The starting design is a 126-residue nanobody that sits against a CBS domain-containing protein from Streptomyces, using all three CDR loops and part of its framework. The structures and binding effects described here come from computer prediction, not laboratory measurement.

Target sequence: MTPLRTQLRRTSPDEAATRASDHMTVEVALSVMAADRTGRLLVCDGDDRPTGLVTRAQLAAARAASSYTDRLRLRDVVGAAAPAC

Starting nanobody: QVQLVESGGGLVQAGGSLRLSCAASGNIYNILIMGWYRQTPGSQRELVATINYRAGSGAGNTNYVDSVKGRFTISGDNAKNTVYLQMSSLKPEDTAVYYCNLNFWGPSSGRVYEYWGQGTQVTVSS

Predicted starting complex, target first:
């Protein structure tokens, strides 16, 4: 899953979306966004299928909310899927 | 190319209501997020409400910033590619330019595309 070096010359903010498991917590996702210098994560299910998107603004708002716990996961932000399998 | 057009802003007294609309047009594929942000001069644009969609699903999951919960409701109309923000119990601190935001997935390119509207002013007087 390593991004190709030659693709980095196109520095558009919406290129090369970083992928994240829907099990990932909001805390970890915010750390990933900072490390990869991205404001968006493409959320994938257990079959590595893209199912949705989360943004830094959404996760920051979720973390600032009074109901927040460090167990909150990306699938809680994107929402439940109908059974796929 | 994609365009987002906001409407429904204006001047309203505190305690009043407004309904914002954002119509998306153009070459749009798998919508992943539609949402509303707001901005006052000299500040960063702040999230107000979003609908997250799962790919391949028509149902959306709504998310709100705490300051608007119970007063604002975001909803979508897939037939019209439109998202709404119903604002009730408005307060002077809700005064801002409100922007519509769209993120969608391009299946051929594998990229996420982000678009913003031009904004609509909401002014809440005491």
């Amino acid at each position: 899953m390593t991004p190709l070096r030659t693709q980095l010359r196109r520095t558009s903010p919406d290129e090369a979306a970083t992928r994240a498991s829907d099990h990932m917590t909001v805390e970890v996702a915010l750390s990933v966004m900072a490390a990869d210098r991205t404001g968006r994560l493409l959320v994938c299910d257990g079959d590595d299928r893209p199912t949705g998107l989360v943004t830094r603004a959404q996760l920051a708002a979720a973390r600032a909310a009074s109901s927040y716990t460090d167990r909150l996961r990306l699938r809680d932000v994107v929402g439940a899927a109908a059974p796929a399998c | 190319q994609v365009q987002l057009v906001e409407s429904g802003g204006g001047l309203v007294q505190a305690g009043g209501s407004l309904r914002l609309s954002c119509a998306a047009s153009g070459n749009i594929y798998n919508i992943l997020i539609m949402g509303w942000y707001r901005q006052t001069p000299g500040s960063q644009r702040e999230l107000v409400a979003t609908i997250n969609y799962r790919a391949g699903s028509g149902a959306g999951n709504t998310n709100y910033v705490d300051s608007v919960k119970g007063r604002f409701t975001i909803s979508g109309d897939n037939a019209k590619n439109t998202v709404y923000l119903q604002m009730s119990s408005l307060k002077p601190e809700d005064t801002a330019v409100y922007y519509c935001n769209l993120n969608f997935w391009g299946p051929s390119s594998g990229r996420v595309y982000e678009y913003w509207g031009q904004g609509t002013q909401v002014t809440v007087s005491s």

Numbering runs sequentially along each chain, not by an antibody scheme. The binder's CDR1 and CDR3 gather around the target's strand residue L53, with CDR3 also reaching target R40 and L42. CDR2 and the neighbouring framework span that strand and the target's helical residues Q58 and V78. Each trial makes one or more swaps in the baseline, the best binder so far.

What does I33F do in CDR1?

Prediction: The modelled interface deteriorates. Isoleucine rests against target L53, and phenylalanine also reaches target T55. However, binder Y37 and T50 lose their packing against target A57 and Q58, respectively, suggesting that the larger ring disturbs the fit nearby.

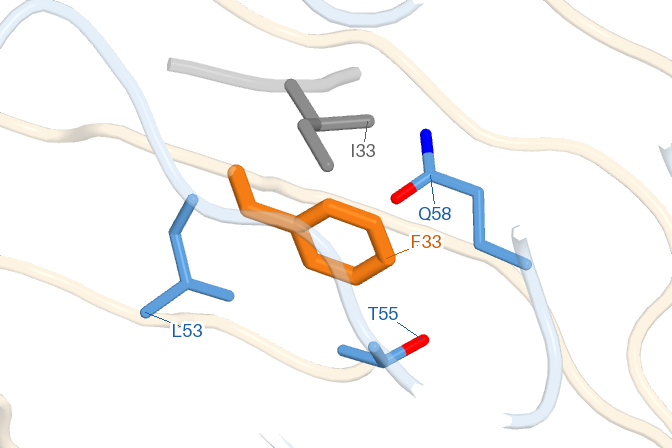
I33F, with the old side chain in gray, the new one in orange, and target L53, T55 and Q58 in blue. The close-ups each come from a single predicted structure, whose polar contacts are dashed; the text follows the consensus of the predictions, so the two can differ.

How does L32D fare next door?

Prediction: It is expected to hurt badly. Leucine covers target G52 and L53, whereas the aspartate variant has no reliable placement. A negative charge is probably costly beside this nonpolar patch.

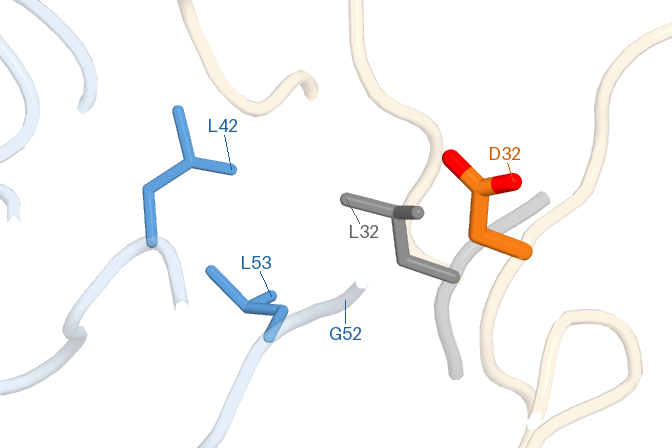
L32D overlaid on the baseline pose, near target L42, G52 and L53.

What if L32I is paired with N52M in CDR2?

Prediction: The pair greatly underperforms in silico. In the baseline, binder N52 hydrogen-bonds to target Q58 and the L53 backbone while touching V78. Methionine cannot reproduce that bonding, and isoleucine reshapes the side chain facing target G52 and L53. No dependable pose emerges, and the blame cannot be divided.

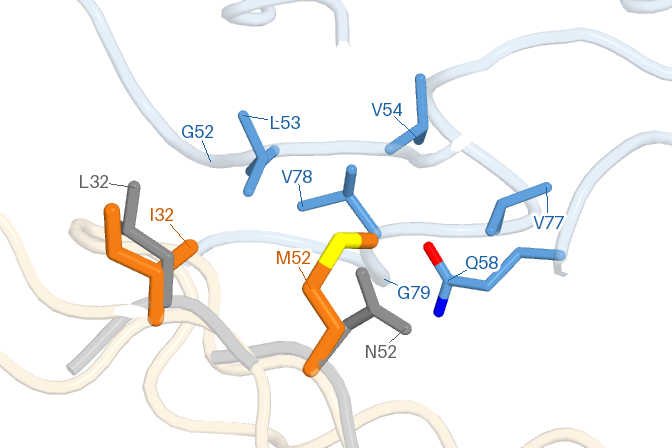
L32I and N52M overlaid on the baseline pose, near target G52, L53, Q58 and V78.

What comes of R54P in CDR2 together with Y113E in CDR3?

Prediction: The modelled interface improves, and both swaps enter the baseline. Arginine contacts target T51 and A81 and hydrogen-bonds to the G79 backbone; proline instead lies along target V78, G79 and A80. Its compact, rigid ring may suit this nonpolar stretch. Tyrosine only grazes target R40, and glutamate makes no consistent contact. Since the swaps arrive together, neither earns the credit alone.

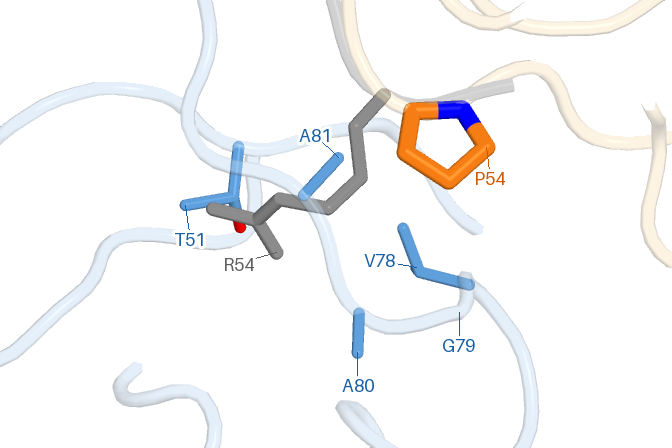
R54P beside target T51 and V78 through A81.

How does the smaller polar side chain of N52S perform?

Prediction: The predicted effect is negative. Serine keeps the hydrogen bond to target Q58 and the contact with V78 but loses the bond to the L53 backbone, perhaps for lack of reach. Binder P54 also leaves target V78, and binder N61 loses its bond to the target's D76 backbone.

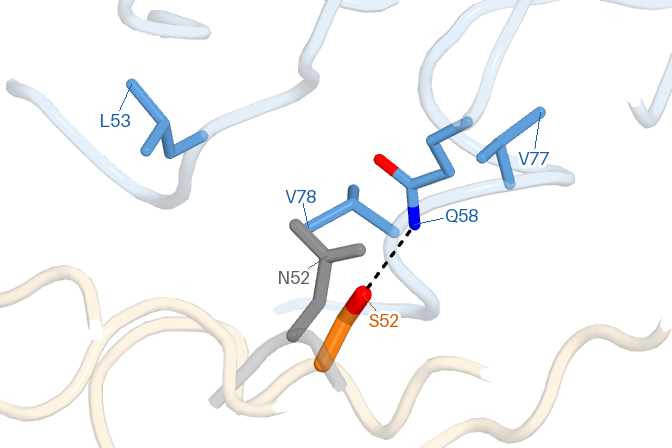
N52S among target L53, Q58, V77 and V78.

What happens with N103K in CDR3?

Prediction: The modelled interface deteriorates sharply. Asparagine hydrogen-bonds to target R40 and leans on L53, but with lysine the binder cannot be placed with confidence. A longer, positively charged side chain plausibly repels that arginine.

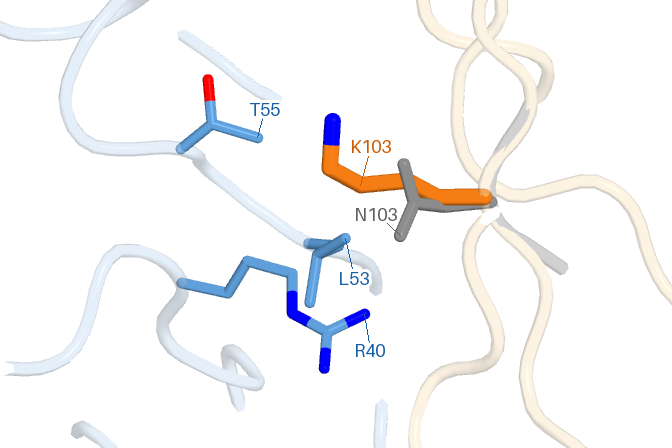
N103K overlaid on the baseline pose, near target R40, L53 and T55.

What does P54K do to CDR2's fit?

Prediction: It underperforms in silico. Lysine retains proline's contacts with target V78, G79 and A80 and adds A81, so the contacts do not explain the result. Lost loop rigidity is one possibility.

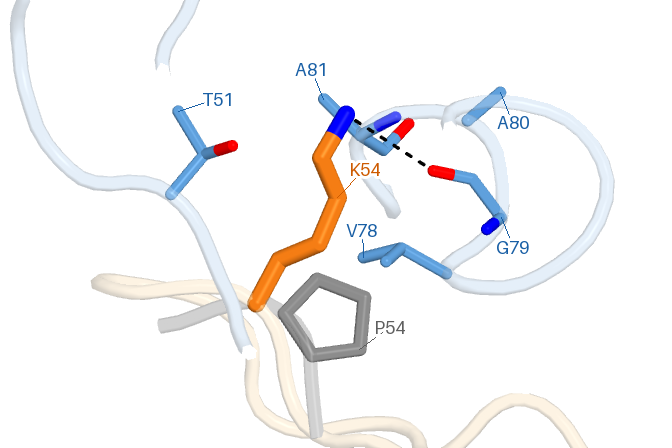
P54K beside target T51 and V78 through A81.

How do N52Q and A55V work together in CDR2?

Prediction: They are expected to hurt severely, and the resulting pose is uncertain. Glutamine keeps the amide but extends it, possibly misaligning the bonds to target L53 and Q58. Valine adds bulk where alanine just brushes target T51 and A82. Either swap could be responsible.

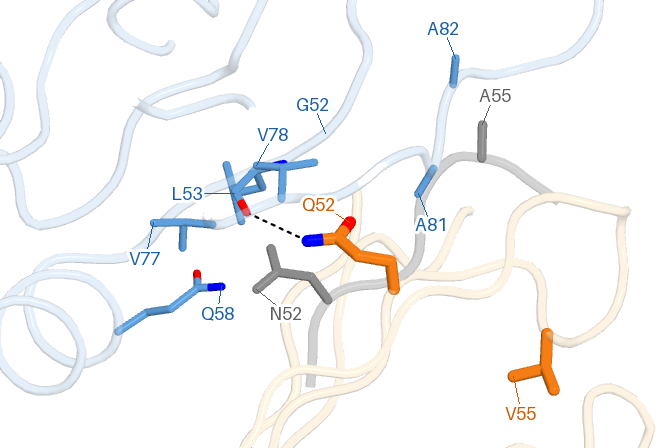
N52Q and A55V near target L53, Q58, V78 and A82.

What follows from T50P at the base of CDR2?

Prediction: The predicted effect is negative. Threonine both touches target Q58 and hydrogen-bonds to it, while proline keeps only the touch. The missing hydroxyl is a likely cause, though proline may also strain the binder's backbone.

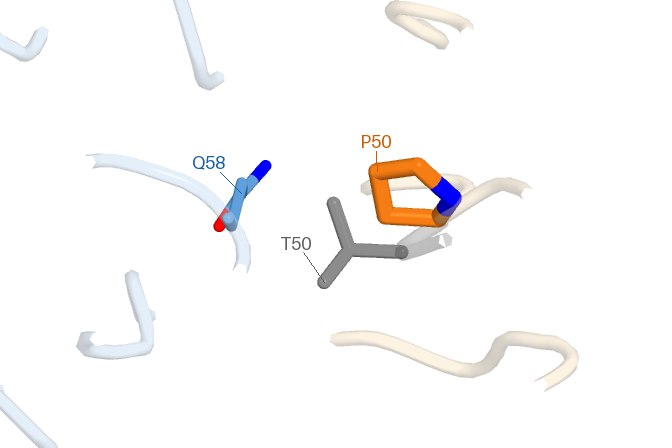
T50P next to target Q58.

What about an aromatic ring, through N52Y?

Prediction: This trial underperforms in silico by a wide margin, yielding no trustworthy pose. Tyrosine is probably unable to fit where asparagine bridges the target's L53 backbone and Q58, despite carrying a polar hydroxyl.

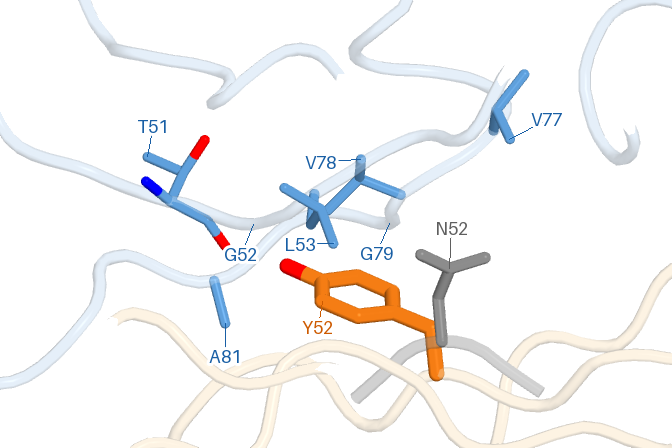
N52Y overlaid on the baseline pose, near target G52, L53, V77 and V78.

How does T50H combined with N52F turn out?

Prediction: The modelled interface deteriorates greatly, leaving the binder's position unclear. Both original residues hydrogen-bond to target Q58, and the new rings may crowd that site. This trial does not separate their effects.

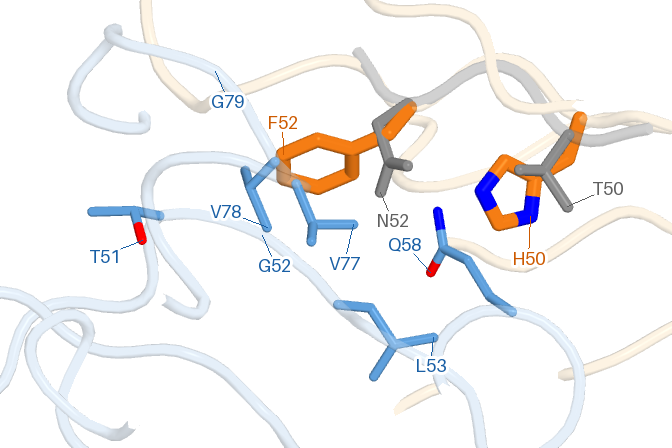
T50H and N52F overlaid on the baseline pose, near target L53, Q58 and V78.

What is the effect of P54W?

Prediction: It is expected to hurt. Proline's packing along target V78, G79 and A80 gives way to glancing contacts with T51 and A81, and the binder moves. Tryptophan seems to follow this stretch less well than the small, rigid ring.

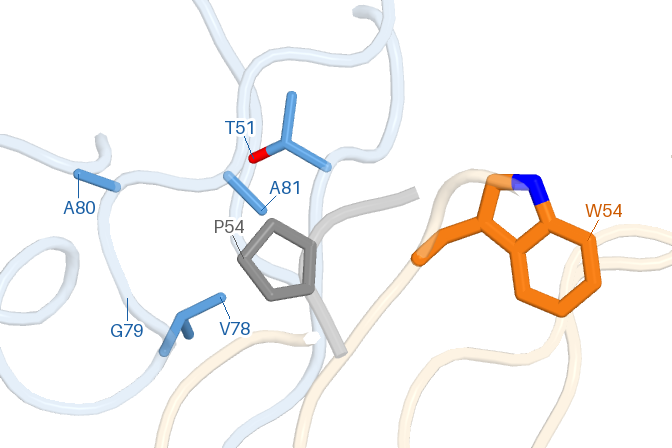
P54W beside target T51 and V78 through A81.

What if I33Q puts a polar group in CDR1?

Prediction: The predicted effect is strongly negative. In this baseline, isoleucine only skims target L53, T55 and Q58. Glutamine presses against L53 and hydrogen-bonds to its backbone, but the binder repositions, and its P54 and D66 lose their packing with target V78 and A65, respectively. The new bond apparently fails to repay the wider disruption.

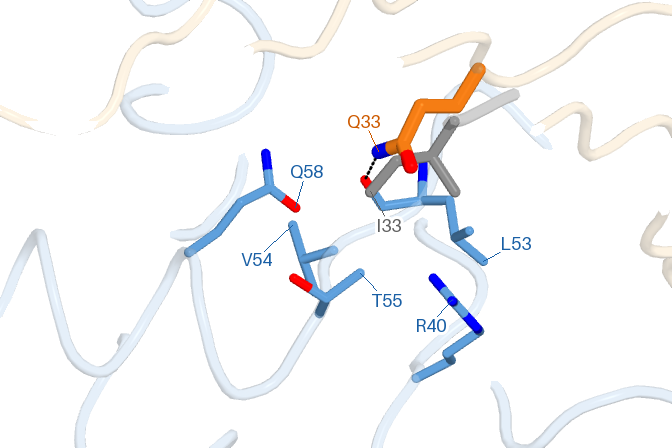
I33Q among target R40, L53, T55 and Q58.

How does L32T fare in CDR1?

Prediction: It outperforms the baseline in silico and is carried forward. Threonine gives up leucine's contacts with target G52 and L53 and makes no lasting ones itself, but binder I31 now settles against target P50, T51 and G52. Meanwhile, binder L47 leaves target A57 and Q58, and binder N103 stops packing against target L53. A smaller residue may let its neighbour approach, provided it is uncharged, unlike the earlier aspartate.

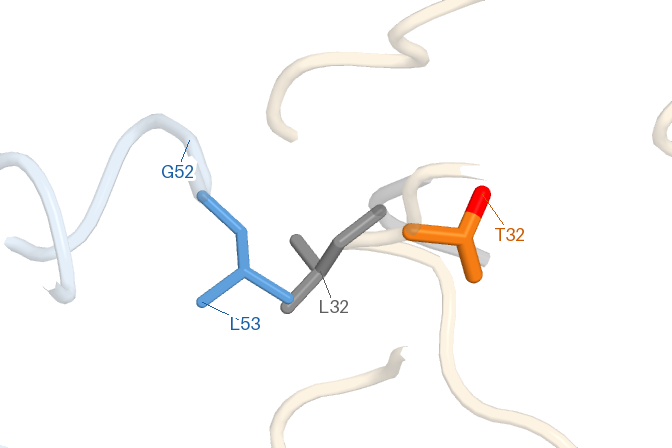
L32T beside target G52 and L53.

What does N52F do by itself on this baseline?

Prediction: It is expected to hurt greatly, even with binder T50 intact. No convincing pose is found. Phenylalanine adds bulk and cannot supply asparagine's hydrogen bonds to target L53 and Q58, and both differences probably matter.

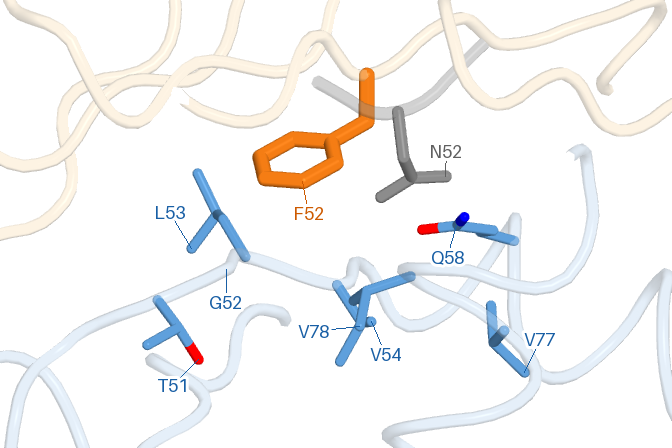
N52F among target L53, Q58, V77 and V78.

And the branched side chain of N52I?

Prediction: The modelled interface deteriorates severely. Isoleucine touches target Q58 and V77, but the hydrogen bonds to L53 and Q58 disappear. The binder sits differently, and its P54 separates from target V78, A80 and A81. Nonpolar contact seems a poor substitute for the amide's bonding.

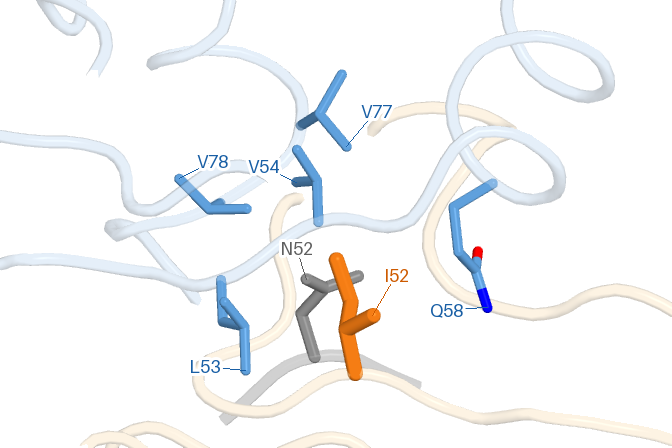
N52I among target L53, Q58, V77 and V78.

Which design comes out best overall?

The nanobody carrying L32T, R54P and Y113E far outperforms the starting design in silico, although confidence in its predicted interface is only moderate.

Final nanobody: QVQLVESGGGLVQAGGSLRLSCAASGNIYNITIMGWYRQTPGSQRELVATINYPAGSGAGNTNYVDSVKGRFTISGDNAKNTVYLQMSSLKPEDTAVYYCNLNFWGPSSGRVEEYWGQGTQVTVSS

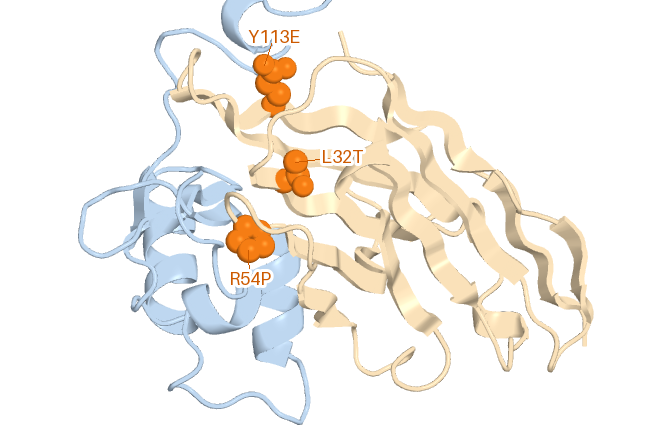
The final complex, with the target in pale blue, the binder in pale orange, and the L32T, R54P and Y113E side chains as orange spheres.

What does this target want from a binder?

The predictions favor a precise polar centre surrounded by nonpolar packing. At the centre, binder N52 bridges the target's L53 backbone and Q58, and every tested variant that replaces it does worse. Binder T50 also bonds to target Q58, and the neutral amide of binder N103 suits target R40. In the framework, N61 bonds to the backbone of target D76 and V77, and binder D66 to target S66, though neither is varied.

Around that centre, binder I31, I33 and V112 cover target L53, while binder W105 meets target L42 and P50. The predictions prefer isoleucine at binder position 33, a small uncharged threonine at 32, and proline over lysine or tryptophan at 54, facing target V78 through A81. The separate contribution of binder E113 remains unknown.

They disfavor aspartate at binder position 32, lysine at 103, proline at 50, and aromatic bulk at 33, 52 or 54. They also favor preserving the overall fit over gaining a local contact: I33F and I33Q each add one, yet lose packing elsewhere and are expected to weaken binding.